# Fitting a nanobody to a Streptomyces EFG/EF2 domain protein

The target is a Streptomyces protein annotated as containing a translation elongation factor EFG/EF2 domain, and the sequence here may be just one domain of it.

Target sequence: MTTAAEPFRFPPEPVRNVRIRHLCQTSCGGPFAIVTLDFEPLPDEEFAPVAFDWPVRDRQRNRDLSGRYHYPREWLPDDLAQALEEGVAQALRALPADIRPAAWCTVTEAVWHEVDSHERGFRQAGAMAVREALRRCGR

Starting nanobody: QLQLVESGGGLVQAGGSMRLSCAASGFDGPPLYGWHRQAPGKQRELVAKIAARKTKYDDSVKGRFTISRDNTKNTVYLQMNSLKVEDTAVYYCAAYIWLDGGWTQYWGQGTQVTVSS

Co-folded model of the target and the binder:
């Protein structure tokens, strides 16, 4: 039972450049999701477990990052973006009770393929990013 | 240089509406913005806050005020409807970002809102 001791707050400090390459390069038809996420402490737990920032969809009209995909004029589709967010949020909500997530999650890279990308793949990539960020925090 | 500049304040009759704006420069999408207010002789109090698409409001303004943000312009708005004399205050924009191992809070200089009966 925790008393006045600090719980482990995820993240306890910024965890930057969490890159996930979730792709199948054989003839299995996906998944294809390459994402890079930053996780920073969110000072207001009323917004827990996570709030998202999408510079790749909100600023520069994807222009500064367009060289990372074959279709630079297209935004990441809303359904894939939502799936990524769901994957992150679900993974954070599933953490043990001694971990209290309150994260600002910035998506700095999102690479998708018109045929091989699907919601399940992006959801899985979100969960993988949370697991990787936790590993970097010693958990 | 990191800066928050409020605008849109002024004099309005009770029952009226007003929209405040807060332009952030030198920021690249801070996770949390807030509007606070300070009435004469009182402590500064939270009015509304927003993180991404999630919003929270003080009970005294719930249903009358709406906070929103436009990430493409780094601008936060406070739409104030059904204004009351007790809403008279200096309204401050705040932003929170993580710097150098801690949260840093930035404040604008404030904009006066005066509600006359």
């Amino acid at each position: 039972m925790t008393t006045a001791a600090e719980p482990f707050r995820f993240p306890p400090e910024p965890v930057r450049n969490v890159r996930i390459r979730h792709l199948c390069q054989t003839s299995c038809g996906g998944p294809f999701a390459i994402v890079t996420l930053d996780f920073e402490p969110l000072p207001d737990e009323e917004f827990a477990p996570v709030a998202f920032d999408w510079p790749v969809r909100d600023r520069q009209r994807n222009r500064d990052l367009s060289g990372r995909y074959h279709y630079p004029r297209e935004w990441l589709p809303d359904d894939l973006a939502q799936a990524l967010e769901e994957g992150v949020a679900q993974a954070l909500r599933a953490l043990p009770a001694d971990i209290r997530p309150a994260a600002w999650c910035t998506v700095t890279e999102a690479v998708w393929h018109e045929v091989d990308s699907h919601e399940r793949g992006f959801r899985q990539a979100g969960a993988m990013a949370v697991r990787e960020a936790l590993r970097r925090c010693g958990r | 240089q990191l800066q928050l500049v409020e605008s849109g304040g002024g004099l309005v009759q009770a029952g009226g509406s007003m929209r405040l704006s807060c332009a952030a420069s030198g920021f690249d999408g801070p996770p949390l913005y807030g509007w606070h207010r300070q009435a004469p002789g009182k402590q500064r109090e939270l009015v509304a806050k927003i993180a991404a698409r999630k919003t929270k409001y003080d009970d005294s303004v719930k249903g009358r005020f709406t906070i929103s943000r436009d990430n493409t312009k780094n601008t936060v708005y406070l739409q104030m409807n059904s204004l009351k004399v007790e809403d008279t205050a200096v309204y401050y924009c705040a932003a929170y970002i993580w710097l150098d191992g801690g949260w840093t809070q930035y404040w604008g200089q404030g904009t006066q809102v005066t509600v006359s009966s």

The site centers on the target's stretch from Glu40 to Phe52, where nonpolar Pro41, Leu42, Pro43 and Phe47 mix with acidic Asp44 and Glu46. The target's Trp104 lies on a nearby strand. The nanobody, our binder, meets this surface with its three binding loops, CDR1, CDR2 and CDR3. Numbering runs sequentially along each chain and follows no antibody scheme.

All structures and outcomes here are computed, with predicted complexes scored at their interface and nothing measured. Each step makes one swap in the current lead, the best design so far, which at first is the starting nanobody.

## CDR1 and CDR2 near the target's aromatic rings

Problem: A51V puts valine in place of an alanine in the binder's CDR2. What do two extra methyl groups do?

Solution: Predicted binding is essentially unchanged. The alanine rests against the target's Phe47, and valine also reaches the target's Leu42 and Ala51. Elsewhere, binder Pro30 gains contact with target Trp104, and binder Leu32 with target Pro43. The added contacts bring no clear benefit, so the starting design stays.

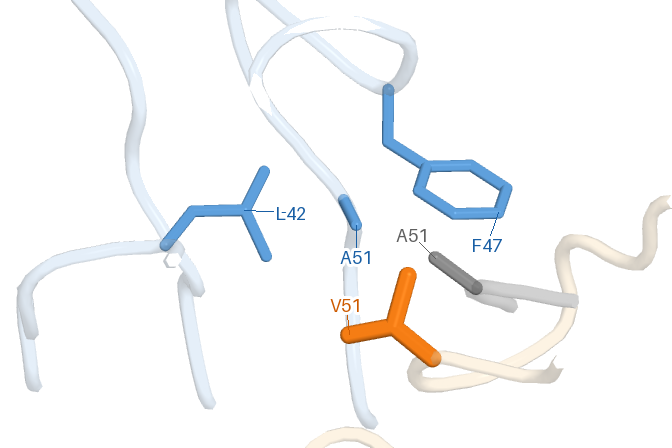
The A51V swap, with the old side chain in gray, the new one in orange, and target Leu42, Phe47 and Ala51 in blue. Here and below, any dashes link polar atoms that lie close in one sampled model; the text follows the consensus of the predictions, so the two can differ.

Problem: What happens when P31A turns a CDR1 proline into alanine?

Solution: Predicted affinity rises, and the variant becomes the current lead. Proline lies against the target's Trp104, whereas alanine only grazes it, but the binder's Pro30 and Ala51 now both meet that ring. Removing proline's backbone constraint may let the surrounding residues settle more comfortably.

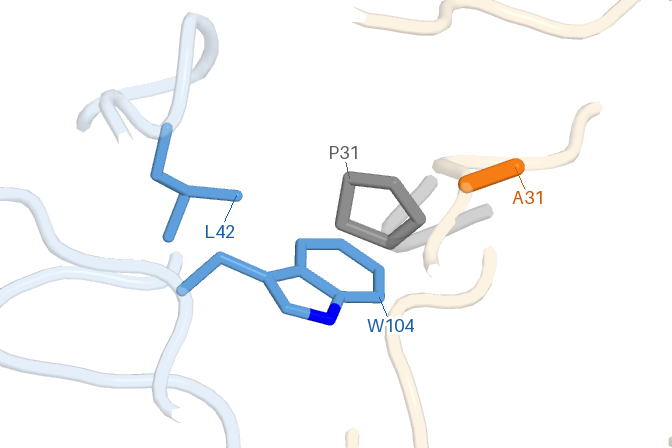
P31A beside target Leu42 and Trp104.

## CDR2 along the acidic patch and Phe47

Problem: K56R exchanges one positive side chain for another in CDR2. Does the choice matter?

Solution: The variant ranks about the same, and the swap is not kept. Both side chains lie along the target's Glu46 and Phe47. Arginine adds a hydrogen bond to the backbone of Glu46, with no evident advantage.

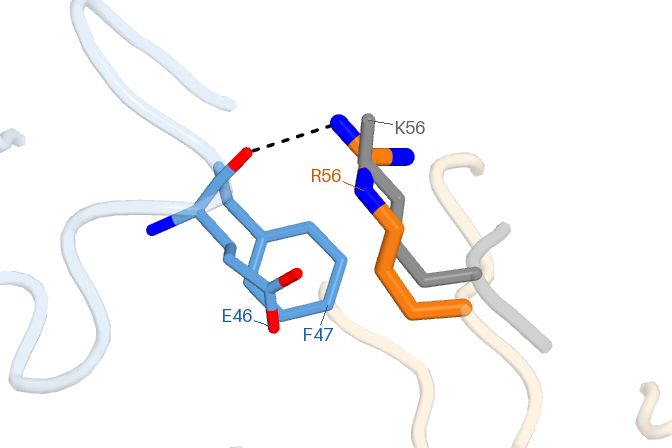
K56R with target Glu46 and Phe47.

Problem: How does the design fare with K49F, which replaces a CDR2 lysine with phenylalanine?

Solution: The modelled interaction gets far weaker. The binder's Lys49 forms salt bridges with target Asp44 and Glu46 and also touches Phe47. With phenylalanine, the nanobody cannot be placed reliably on the target. A likely reason is that an uncharged ring cannot pair with those acids.

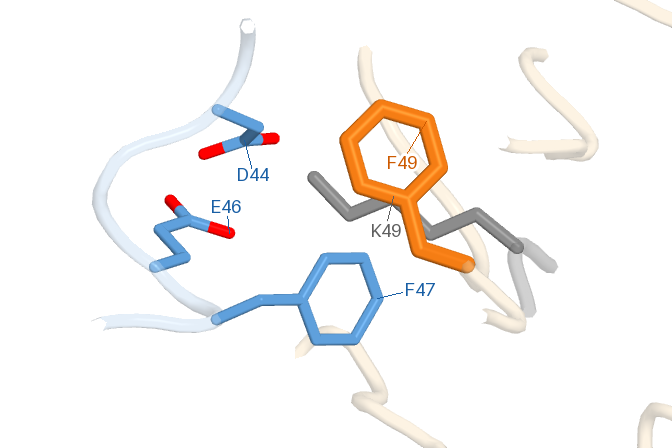
K49F near target Asp44, Glu46 and Phe47.

Problem: K54W puts tryptophan at another CDR2 lysine. What should we expect?

Solution: Predicted affinity falls sharply. The binder's Lys54 leans on target Phe47 and hydrogen-bonds to the backbone of target Val50. The variant yields no trustworthy arrangement, so we can only infer that a broad, rigid ring cannot reproduce the reach of a slender chain with a polar tip.

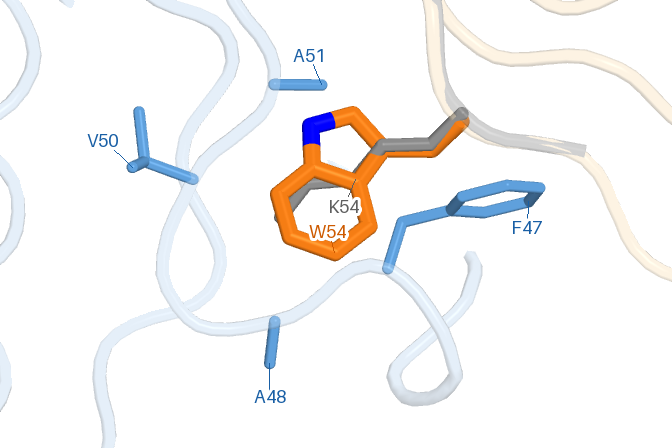
The K54W variant laid onto the earlier design's pose, with target Phe47, Ala48, Val50 and Ala51.

Problem: What if K49G removes the side chain at binder position 49 altogether?

Solution: This variant ranks lower, though the drop is smaller than with phenylalanine. Its placement is uncertain, and glycine has nothing to offer the target's Asp44 and Glu46. Together the two swaps suggest that losing the charge is costly and that a bulky ring adds a further penalty.

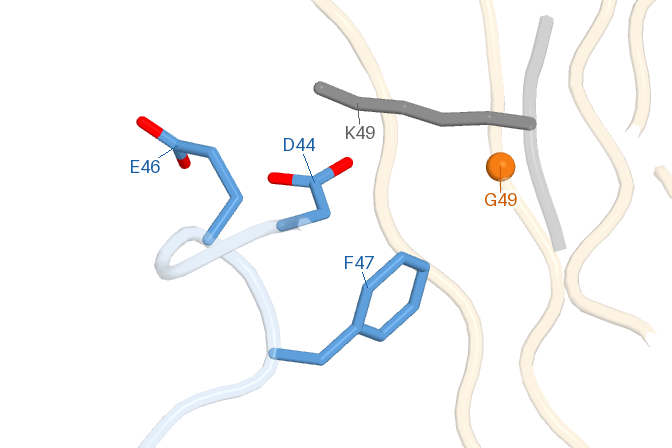
K49G with target Asp44, Glu46 and Phe47.

Problem: Next door in CDR2, I50Y trades isoleucine for tyrosine. How does the prediction respond?

Solution: Predicted binding is greatly reduced. The binder's Ile50 only brushes target Phe47, and the variant has no dependable binding geometry, so the contacts do not explain the loss. Isoleucine may help support the loop's shape.

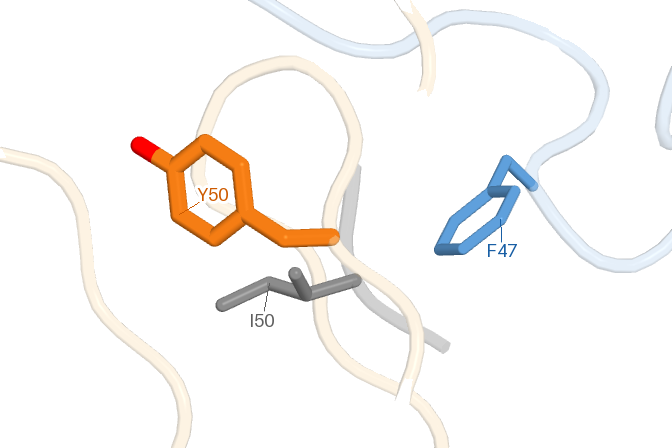
I50Y next to target Phe47.

Problem: K56Y also introduces tyrosine, this time at binder position 56. Where does it rank?

Solution: It is inferior by the score. Tyrosine touches the same target residues as lysine, Glu46 and Phe47. Since arginine holds level here, a flexible, positive side chain probably suits the neighborhood of Glu46, even without a salt bridge.

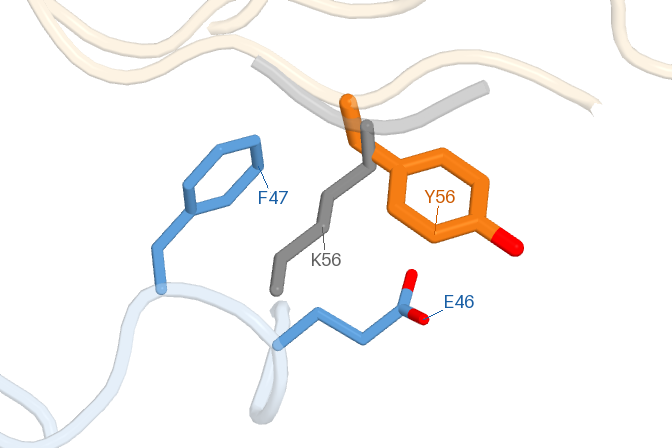
K56Y alongside target Glu46 and Phe47.

Problem: A51T gives binder position 51 a branched side chain with a hydroxyl. What follows?

Solution: The design ranks far lower, and the current lead still carries only P31A. The alanine sits against the target's Phe47 and Trp104, while threonine leaves the complex poorly defined. Extra bulk and a hydroxyl that needs a hydrogen-bond partner may both be awkward beside these rings.

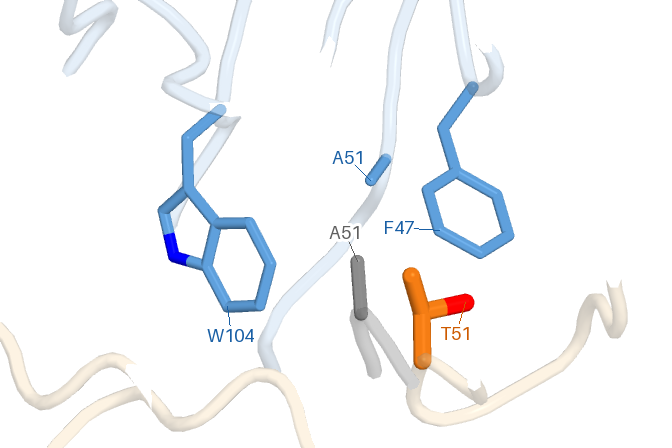
A51T among target Phe47, Ala51 and Trp104.

## CDR3 beside the target's Pro43

Problem: In CDR3, Y96T replaces tyrosine with threonine. What does the smaller residue do?

Solution: The modelled interaction gets much stronger, and Y96T joins P31A in the current lead. Although the binder's Tyr96 touches target Pro43 in the starting design, it has no consistent target contact once P31A is present. Threonine does rest against Pro43. A compact side chain may let this loop seat more easily, though that contact alone hardly explains so large a gain.

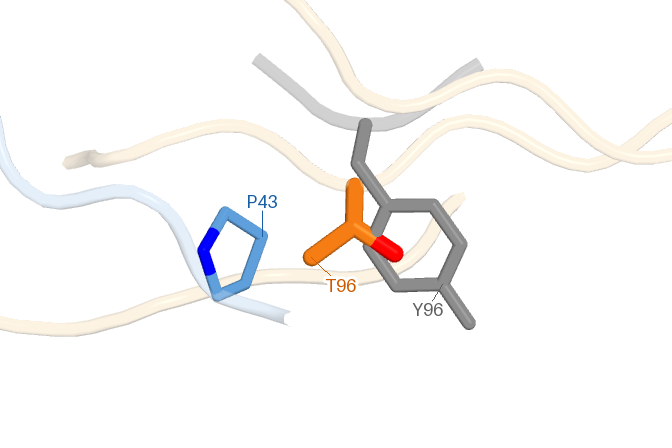
Y96T with target Pro43.

## The surface around the target's Trp104

Problem: A52G takes a methyl group out of CDR2. Does so small a swap register?

Solution: Predicted binding is improved, so A52G is carried forward too. Alanine skims the target's Ala51, Phe52 and Trp104, and glycine skims only the latter two. No new contact accounts for the gain, which may come from glycine's greater backbone freedom.

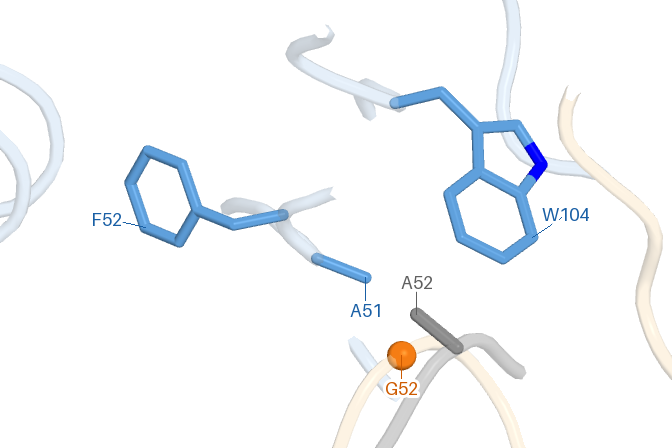
A52G near target Ala51, Phe52 and Trp104.

Problem: L32F changes a CDR1 leucine to phenylalanine. How do these two hydrophobic residues compare?

Solution: Phenylalanine is far inferior by the score. Leucine touches the target's Pro43, Asp44 and Phe47. The ring keeps Pro43 but exchanges the other two for Leu42 and Trp104. It seems unable to occupy leucine's place, and its new partners apparently do not compensate.

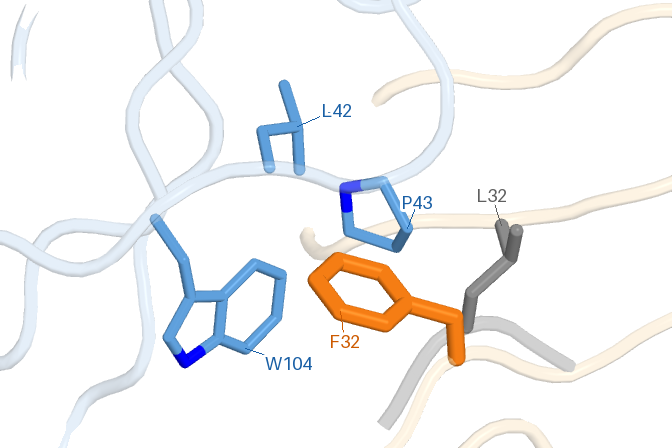
L32F with the old binder laid onto the new pose, showing target Leu42, Pro43 and Trp104.

Problem: A51V returns, now in a binder carrying P31A/A52G/Y96T. What is the answer this time?

Solution: Predicted affinity falls. Valine keeps alanine's contacts with target Phe47 and Trp104 and adds target Leu42 and Ala51. The same swap is neutral in the starting design, so the intervening changes may leave less room here. A swap's effect can depend on the rest of the sequence.

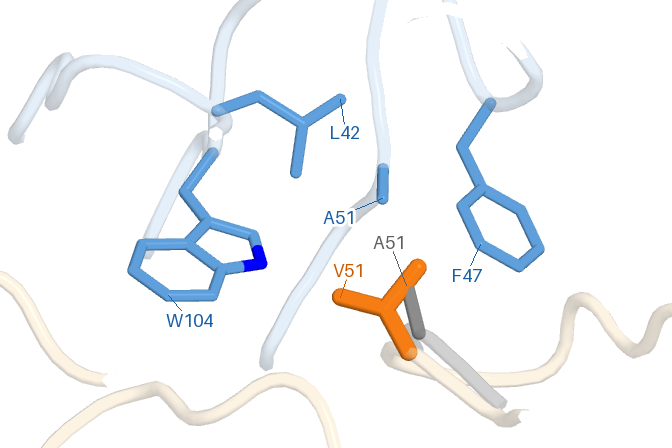
A51V with target Leu42, Phe47, Ala51 and Trp104.

Problem: And what about A51L, with a longer side chain that branches farther from the backbone?

Solution: The modelled interaction gets much weaker. Beyond Phe47 and Trp104, leucine reaches the target's Leu42, Pro43 and Ala51. Meanwhile binder Leu32 loses target Asp44, and binder Thr96 loses target Pro43. The larger residue appears to gain its contacts by displacing other parts of the interface.

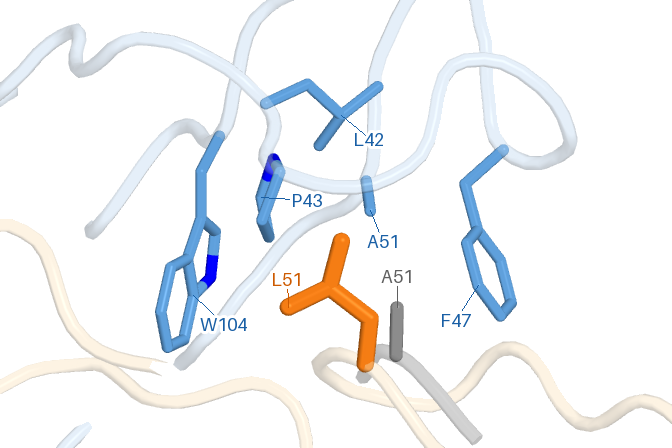
A51L amid target Leu42, Pro43, Phe47, Ala51 and Trp104.

## CDR3 at the target's Pro14 and Pro41

Problem: W98V substitutes valine for a CDR3 tryptophan. Which ranks higher?

Solution: Tryptophan does, as predicted binding is reduced with valine, and the current lead stands. The binder's Trp98 spans target Pro14 and Pro41, while valine reaches only Pro41. Binder Pro30 also loses touch with target Glu40. Aromatic faces often stack well against proline rings, and valine is probably too small to cover both.

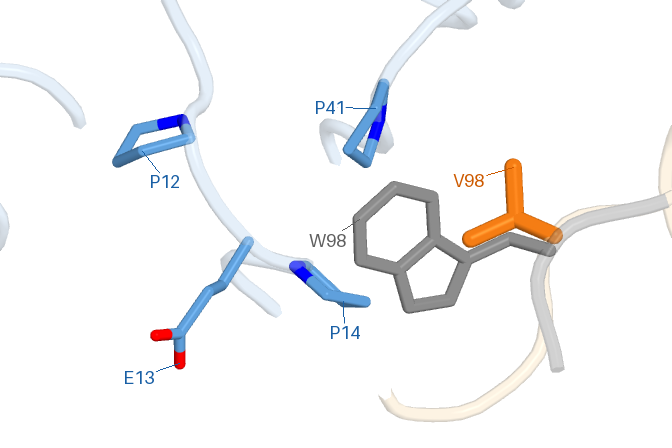
W98V with target Pro12, Glu13, Pro14 and Pro41.

## The whole interface

The best design of the series is P31A/A52G/Y96T. It ranks far higher than the start, and its interface is predicted with confidence.

Final nanobody: QLQLVESGGGLVQAGGSMRLSCAASGFDGPALYGWHRQAPGKQRELVAKIAGRKTKYDDSVKGRFTISRDNTKNTVYLQMNSLKVEDTAVYYCAATIWLDGGWTQYWGQGTQVTVSS

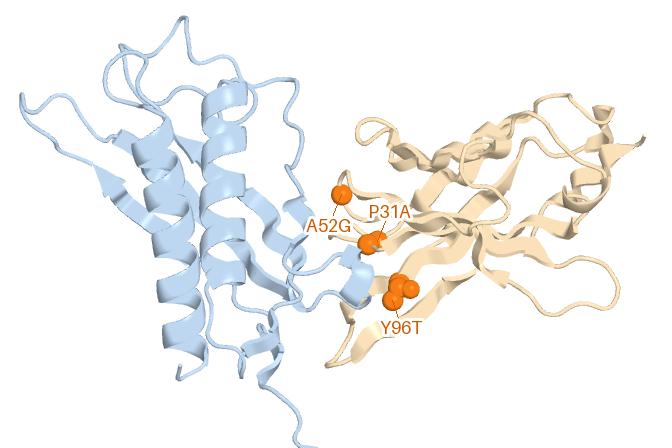
The final complex, with the target in pale blue, the binder in pale orange, and the side chains that differ from the start as orange spheres.

What, then, does this target want? Along its Asp44, Glu46 and Phe47, the predictions favor long, positive binder side chains: Lys49 for the salt bridges, Lys54 for hydrogen bonds to the target backbone, and lysine or arginine at position 56. On its nonpolar surface, they favor binder Leu32 against Pro43 and Phe47, and the broad ring of binder Trp98 across Pro14 and Pro41.

Other contacts in the final model go untested. Binder Trp103 covers target Pro41 through Pro43, binder Pro30 meets target Glu40 and Trp104, binder Arg53 pairs with target Glu85, and the binder's framework Thr72 touches target Val56.

Elsewhere in the binder, the predictions favor small residues: alanine at 31 and 51, glycine at 52 and threonine at 96. They disfavor the aromatic swaps tried at 32, 49, 50, 54 and 56, the loss of charge at 49, and added bulk at 51, even when that bulk touches more of the target.